# A nanobody against the Mth938-like domain-containing protein

The target, Mth938-like domain-containing protein: MKITHYSFGKIVVDGNEYTQDLIVFPDKIFPSWWRKEGHCLCIEDLAEVLKNNVNILVVGTGAYERMRVPASLIEELKQKGIETFVSNTEKAVDLFNQFMDEGKNVAGAFHLTC

The starting nanobody (VHH): DVQLVESGGGLVQPGGSLRLSCAASGRTFSLLSMGWFRQAPGKEREFVVAILPDGGTLDAVSLEGRFTISRDNAKNTVYLQINSLRPEDTAVYYCASSNVFIESRARQAEEYTYWGQGTLVTVSS

The predicted pose of the binder on its target:
């Protein structure tokens, strides 16, 4: 799985274009990722990540960093064996690709717009 | 899981300089935002400087550029250079780390997950 393009509201993963928020796994995509609170990530929003038993989560908070990821959520994920990194979506896409190149078991949860 | 150990504190005279070190454990040091905070007696903890994973730095404007942060990813170490020391710089200095790479949040202590024990800097009159 490789992300070849990201811009505001658009991501290209393995040649396929997506315009809705998504979670990218090493071997599949969860399209149309919906969050309970659009501005603040919570553990319920990450059910698909927990099901797939990844070791690393990369979170893209939007092009303008509008989505909040509380420190308490990062700690909760760590207690479940998931190391979490948070940045704007452009940087998050780059980090996801870097972890994939290193052969890591990583998921990317990307907010594509603000 | 990340452990931070500050060193280099001590007694210095006004006008002097001091370099603090913070050794970090763990494999993801280069991906962390690192910050220095300080707490003077009877005061709240305050932001001093931070360095982001891309090498970008931020400082507290009130400190007039006397505090410089740098990092050595090969040694898992962050440094704080303090110049032109003043008695009001007397404080316990804390190193902190965050998994959040967002510049607008790097001054906020609540964004930092791991904290060192602190190292005391005393500037004598």
């Amino acid at each position: 799985m490789k992300i070849t393009h990201y811009s505001f509201g658009k991501i290209v993963v393995d040649g396929n274009e997506y315009t809705q928020d998504l979670i990218v796994f090493p071997d599949k995509i969860f399209p149309s990722w919906w969050r309970k609170e659009g501005h603040c990530l919570c553990i319920e929003d990450l059910a698909e990540v927990l099901k797939n038993n990844v070791n690393i989560l990369v979170v893209g908070t939007g092009a303008y960093e509008r989505m909040r990821v509380p420190a308490s959520l990062i700690e909760e994920l760590k207690q479940k064996g998931i190391e979490t990194f948070v940045s704007n979506t452009e940087k998050a896409v780059d980090l996801f690709n870097q972890f994939m190149d290193e052969g890591k078991n990583v998921a990317g949860a990307f907010h594509l717009t603000c | 899981d990340v452990q931070l150990v500050e060193s280099g504190g001590g007694l210095v005279q006004p006008g002097g300089s001091l370099r603090l070190s913070c050794a970090a454990s763990g494999r993801t040091f280069s991906l962390l935002s690192m910050g220095w905070f300080r707490q003077a007696p009877g005061k709240e903890r305050e932001f001093v400087v931070a360095i982001l994973p891309d090498g970008g730095t931020l400082d507290a404007v009130s400190l007039e550029g006397r505090f410089t942060i740098s990092r050595d990813n090969a040694k898992n170490t962050v440094y704080l250079q303090i110049n032109s020391l003043r008695p009001e710089d007397t404080a316990v200095y804390y190193c902190a780390s965050s998994n959040v790479f967002i510049e607008s949040r790097a001054r906020q202590a609540e964004e930092y997950t791991y904290w060192g024990q602190g190292t005391l800097v005393t500037v004598s009159s």

The site comprised a target strand running from Glu83 to Ser87 and the elements around it. One helix supplied Ala71, Ile74, Glu75 and Lys78, another supplied Lys91, Leu95 and Phe99, and a loop carried Glu65 and Arg68. The nanobody's CDR3 formed backbone hydrogen bonds with target Val86, while its CDR1 lay against target Phe85.

Residues are numbered sequentially along each chain, not by an antibody scheme. None of these nanobodies was made or tested, and all structures and binding effects were predicted.

## CDR3 along the strand and loop

The first mutant assessed combined Val100→Ile, Ile102→Val, Arg105→Lys and Tyr114→Met, and its predicted binding was far weaker than that of the starting design. The original residues had met target Val86, the Glu65 side chain, the Glu65 backbone and Lys78, respectively. Although most of the changes were conservative, the mutant could not be placed reliably on the target, and no single mutation could be blamed.

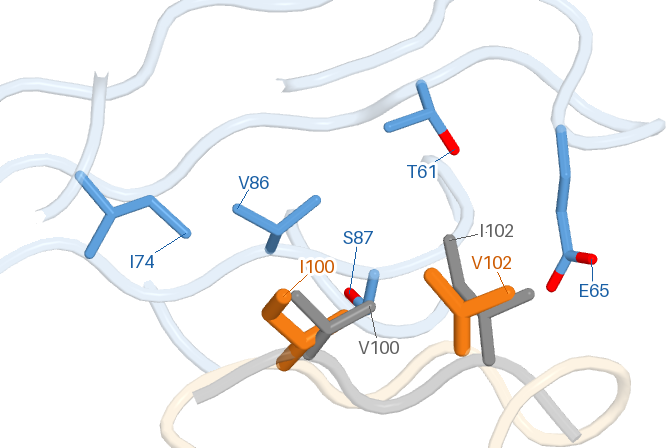
Ile102→Val and Val100→Ile near target Glu65, Ile74 and Val86, with old side chains in gray, new ones in orange and target residues in blue. Only one of the repeated predictions is pictured each time, with dashes for its possible hydrogen bonds; the discussion ignores those that don't recur across predictions.

Relative to the best design so far, still the starting one, the Glu110→Phe mutant was predicted to bind far worse. The glutamate had only grazed target Ala71, whereas the phenylalanine rested against target Arg68. The new contact did not explain the loss, though removing a negative charge near that arginine may have cost more than the ring returned.

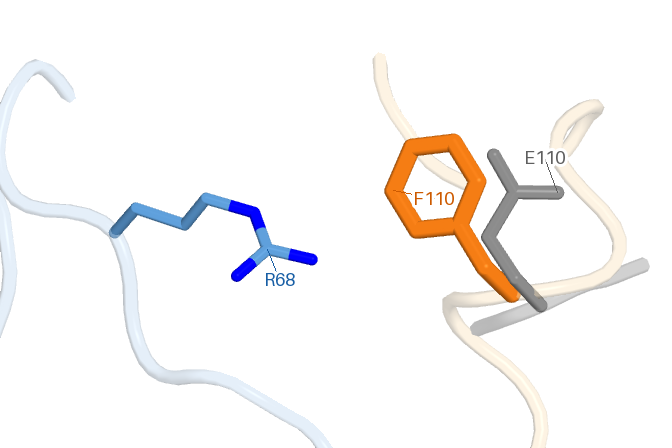
Glu110→Phe beside target Arg68.

Next came Asn99→His. It left predicted binding about the same and was not kept. The asparagine had lain against target Phe85 and hydrogen-bonded to Glu83 and the backbones of Thr84 and Val86. Histidine traded the Thr84 bond for packing against target Ile74 and Thr84, while binder Thr28 gained a hydrogen bond to Glu83. The gains and the loss may have cancelled.

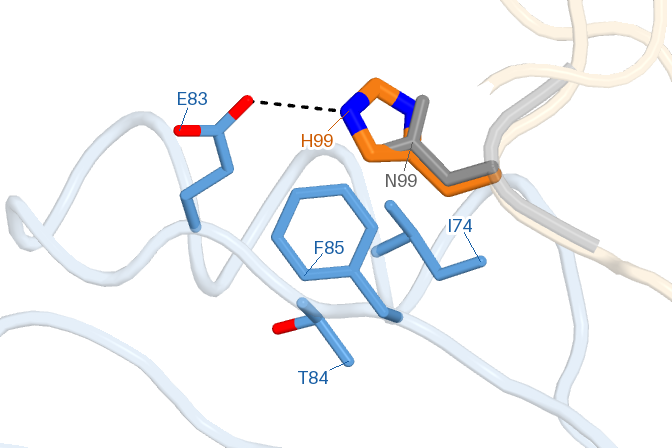
Asn99→His among target Ile74, Glu83, Thr84 and Phe85.

## The nonpolar surfaces beside the strand

The Leu31→Asn mutant was expected to lose much of its affinity. In CDR1, the leucine had rested on a hydrophobic patch formed by target Phe85, Leu95 and Phe99. With asparagine, no dependable bound arrangement emerged, plausibly because a polar amide gives up water at such a surface without finding new hydrogen-bond partners.

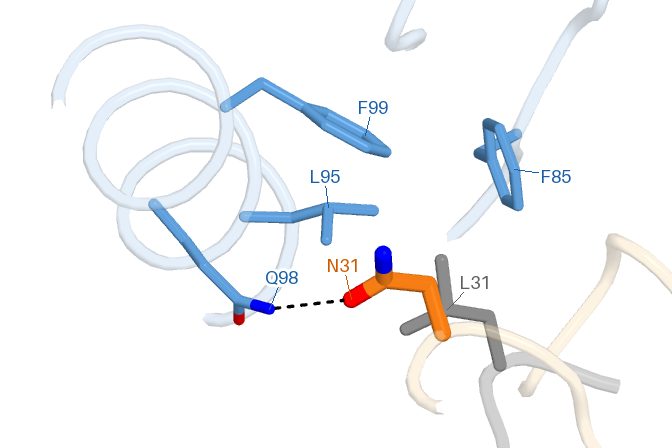
Leu31→Asn with target Phe85, Leu95, Gln98 and Phe99.

When the Thr113→Leu mutant was assessed, its predicted binding was stronger than that of the best design so far, and the mutation was carried forward. This CDR3 threonine had leaned on target Glu75, whereas leucine met Ala71 and Ile74 on the same helix. The longer hydrocarbon side chain presumably buried more of that helix's nonpolar surface.

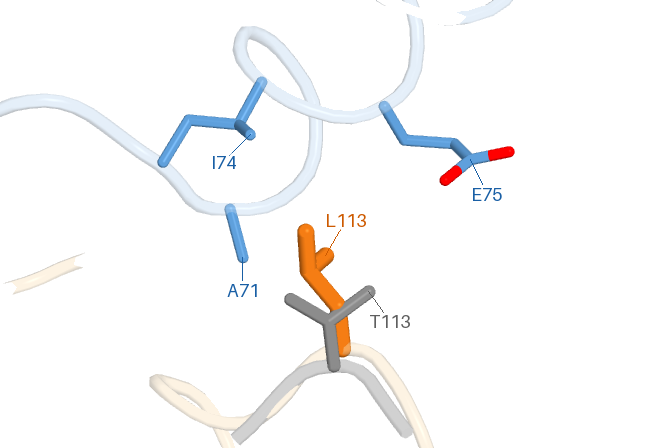
Thr113→Leu beside target Ala71, Ile74 and Glu75.

## CDR3 from the strand to the flanking helix

Relative to the best design so far, now carrying Leu113, the Asn99→Gln mutant was expected to bind far worse. Glutamine reproduced the asparagine's contacts with the target strand, but packing was lost elsewhere: binder Asp1 and Tyr114 against target Lys78, and binder Leu31 against target Phe99. Keeping the same hydrogen bonds with a longer amide may have nudged the nanobody out of position.

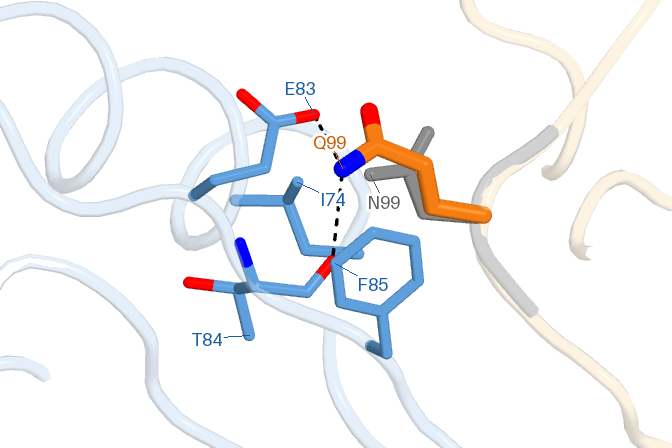
Asn99→Gln among target Ile74, Glu83, Thr84 and Phe85.

The next case was Ile102→Arg. It was predicted to hurt binding severely. The isoleucine had fitted against target Glu65 and Ser87, and although arginine might in principle have paired with the glutamate, the mutant yielded no credible complex. A long, charged side chain may have been hard to accommodate there.

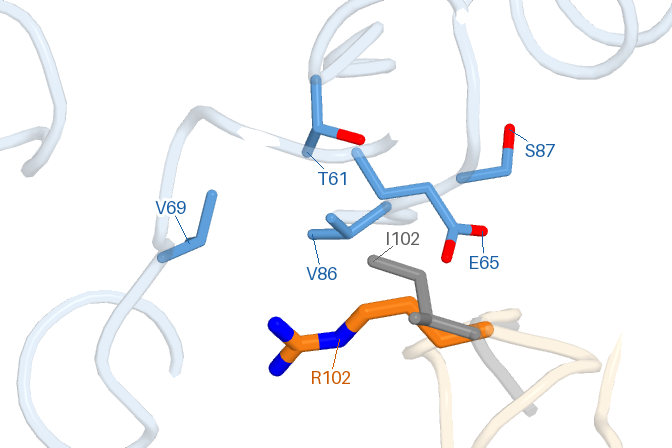
Ile102→Arg near target Thr61, Glu65, Val86 and Ser87.

The Leu113→Val mutant was computed to lose a great deal of affinity. Valine still touched target Ala71 and Ile74, and the only contact lost was the packing of binder Asp1 on target Lys78. The shorter side chain perhaps filled the space less well, but the contacts did not account for so large an effect.

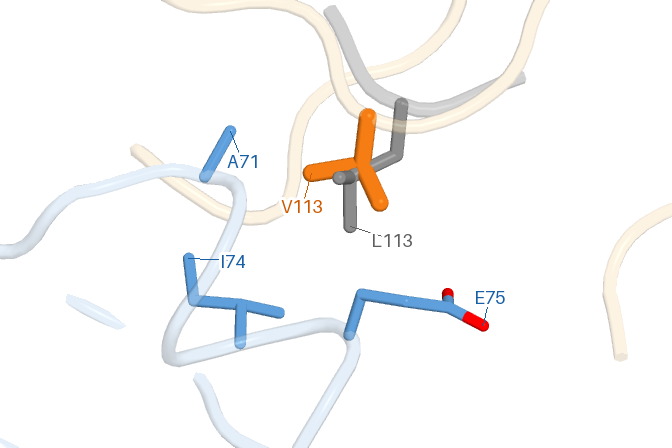
Leu113→Val beside target Ala71, Ile74 and Glu75.

For the mutant combining Asn99→Thr, Ile102→Gln, Glu110→Tyr and Tyr114→Phe, modelled binding was weaker than that of the best design so far. Thr99 lost the hydrogen bond to target Glu83, and Phe114 the one to target Lys78, while Gln102 gained one to target Glu65. Tyr110, like the glutamate, only brushed target Ala71. Elsewhere, binder Asp1 and Leu113 lost their packing on Lys78 and Ala71, and binder Arg105 moved its hydrogen bond from the target backbone at Glu65 to that at Val69. The losses may have outweighed the gains, but the four effects could not be separated.

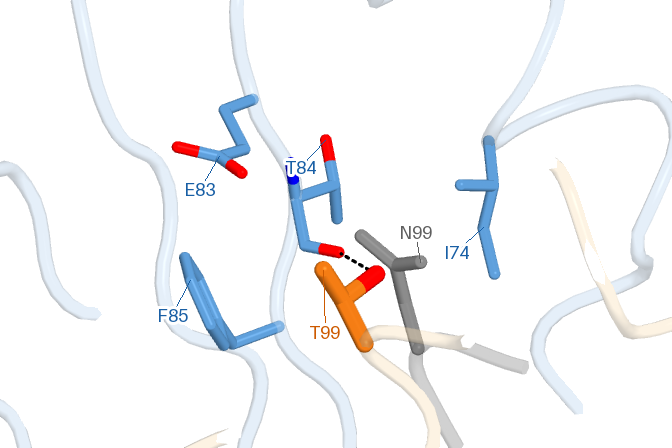
Asn99→Thr among target Ile74, Glu83, Thr84 and Phe85.

## CDR1 and the surroundings of target Phe85

Compared with the best design so far, the Leu31→Thr mutant was predicted to bind far worse. Where leucine had spanned target Phe85, Leu95 and Phe99, the threonine mutant had no well-defined position on the target. As with asparagine, a smaller and more polar side chain seemed ill suited to this patch.

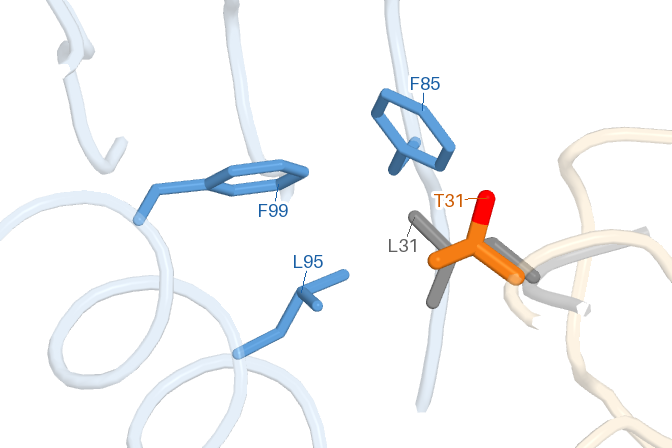
Leu31→Thr with target Phe85, Leu95 and Phe99.

Leu31→Trp, Phe101→Leu, Arg105→Tyr and Glu110→Met came as a set. Together they were predicted to hurt binding greatly. Trp31 kept the leucine's partners and added target Gln98. Leu101 retained the backbone bond to target Val86 but lost the ring's packing on Lys91. Tyr105 gave up the hydrogen bond to target Glu65 and, like Met110, scarcely reached target Arg68. Binder Asp1 also stopped packing against Lys78. Wider contact at position 31 did not rescue the set, though tryptophan's own effect remained unknown.

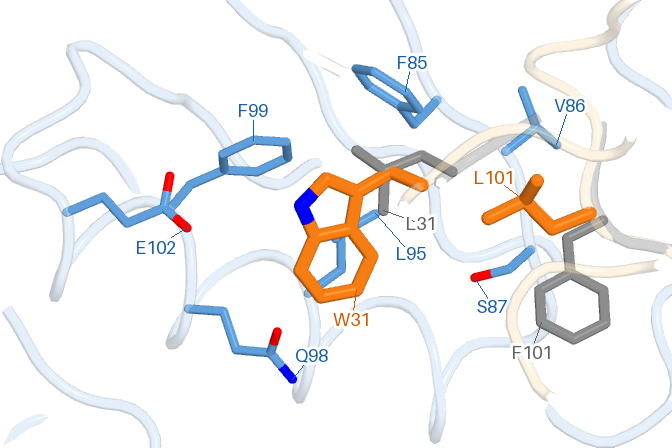
Leu31→Trp and Phe101→Leu near target Phe85, Val86, Leu95, Gln98 and Phe99.

The mutant with Leu31→Asn, Pro53→Ser, Ile102→Ser and Arg105→Leu was expected to lose affinity heavily. It gave no trustworthy complex. Pro53, in CDR2, had made no lasting contact, but Leu31 had covered the hydrophobic patch, and Ile102 and Arg105 had engaged the target loop around Glu65. Leu31→Asn had produced a similar result alone and may have sufficed here.

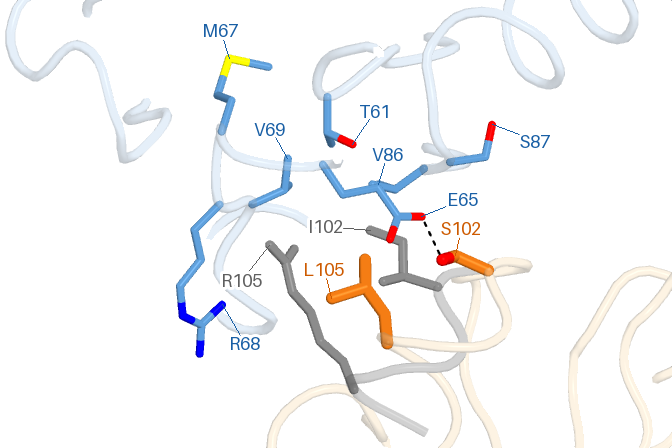
Ile102→Ser and Arg105→Leu near target Glu65, Arg68, Val69 and Ser87.

The Thr28→Arg mutant was assessed next, and its predicted binding was stronger than that of the best design so far. The threonine had touched only target Phe85. Arginine kept that contact, extended along target Phe99 and Glu83, and formed a salt bridge with Glu83. Its hydrocarbon stem and charged tip apparently suited a hydrophobic patch with an acidic rim, despite the like charge of nearby target Lys104 and the loss of binder Asp1's packing on Lys78. Arg28 was carried forward with Leu113.

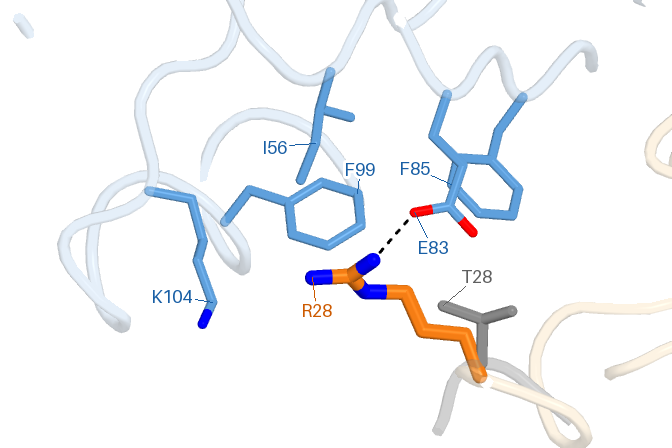
Thr28→Arg among target Ile56, Glu83, Phe85, Phe99 and Lys104.

## CDR3 and the loop around target Arg68

Relative to the best design so far, the mutant combining Val100→Ile, Phe101→Leu, Ile102→Leu and Glu111→Asp was predicted to bind better, and all four mutations were kept. Position 100 shifted its packing from target Val86 to Ala71 and Ile74. Leu101 held the backbone bond to Val86 but no longer touched target Lys91, which gained a salt bridge with binder Asp54. Leu102 stayed against target Glu65 and Ser87 while leaving Thr61, and Asp111 preserved the salt bridge to target Arg68.

Binder Arg105 also switched from the target backbone at Glu65 to that at Val69, and binder Tyr114 lost a hydrogen bond to target Glu75. CDR3 may have settled into a better fit, but no one mutation could be credited: Ile100 and Leu101 had each appeared in an unfavorable set.

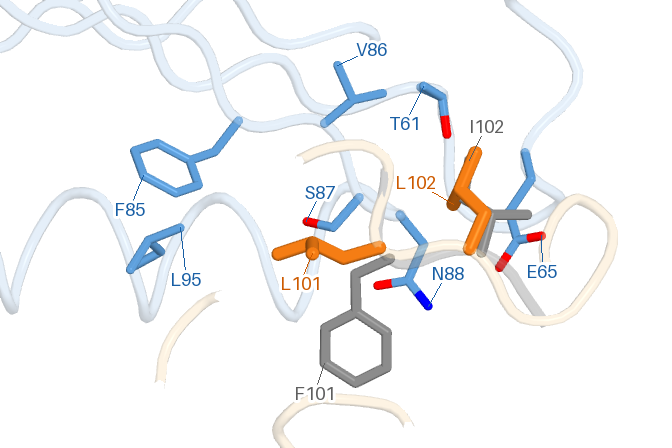
Ile102→Leu and Phe101→Leu near target Glu65, Phe85, Val86 and Ser87.

Then came Asn99→Tyr, Ser104→Lys, Arg105→Asp and Asp111→Trp together. They were predicted to hurt binding sharply. The replaced residues had supplied hydrogen bonds to the target's strand, Glu65 and Val69, along with the salt bridge to Arg68. No convincing bound structure was obtained, perhaps because so many polar pairings were disturbed at once.

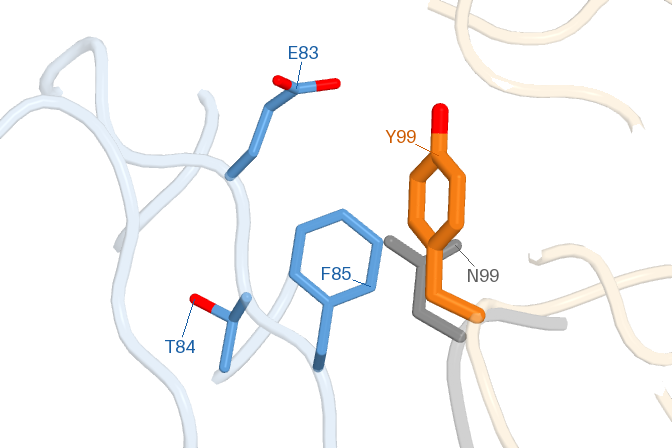
Asn99→Tyr beside target Glu83, Thr84 and Phe85.

The Arg105→Glu mutant was expected to lose affinity and was not kept. The arginine had hydrogen-bonded to the backbone of target Val69 while sitting close to the like charge of target Arg68. Glutamate turned that apparent repulsion into a salt bridge but gave up the backbone bond, which may have been worth more than the ion pair.

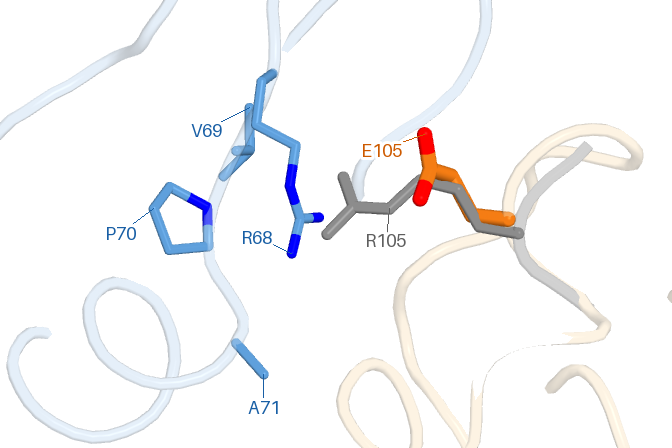
Arg105→Glu near target Arg68, Val69, Pro70 and Ala71.

## The interface as a whole

The best design overall carried Thr28→Arg, Val100→Ile, Phe101→Leu, Ile102→Leu, Glu111→Asp and Thr113→Leu. It was predicted to bind far better than the starting nanobody, and its interface was modelled with confidence.

Its sequence: DVQLVESGGGLVQPGGSLRLSCAASGRRFSLLSMGWFRQAPGKEREFVVAILPDGGTLDAVSLEGRFTISRDNAKNTVYLQINSLRPEDTAVYYCASSNILLESRARQAEDYLYWGQGTLVTVSS

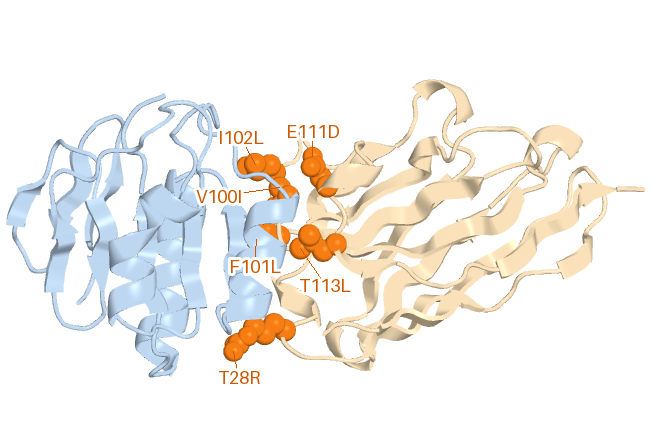
The final complex, with the target in pale blue, the nanobody in pale orange and the side chains that differ from the start as orange spheres.

In CDR1, the predictions favored leucine at binder position 31, over target Phe85, Leu95 and Phe99, and arginine at 28, reaching across that patch to Glu83. In CDR3, they favored leucine at 113 against target Ile74 and, as a group, aliphatic side chains at 100 to 102 with aspartate at 111 facing target Arg68. The backbones of positions 99 and 101 paired with target Val86, and asparagine or histidine served about equally at 99. Arginine at 105, a hydrogen-bond donor to the target loop's backbone, was preferred to glutamate.

The predictions disfavored small polar residues at 31, glutamine at 99, arginine at 102, phenylalanine at 110 and valine at 113. On this target, an added contact or a complementary charge did not guarantee better predicted binding, and each had to be weighed against what the old side chain had supplied.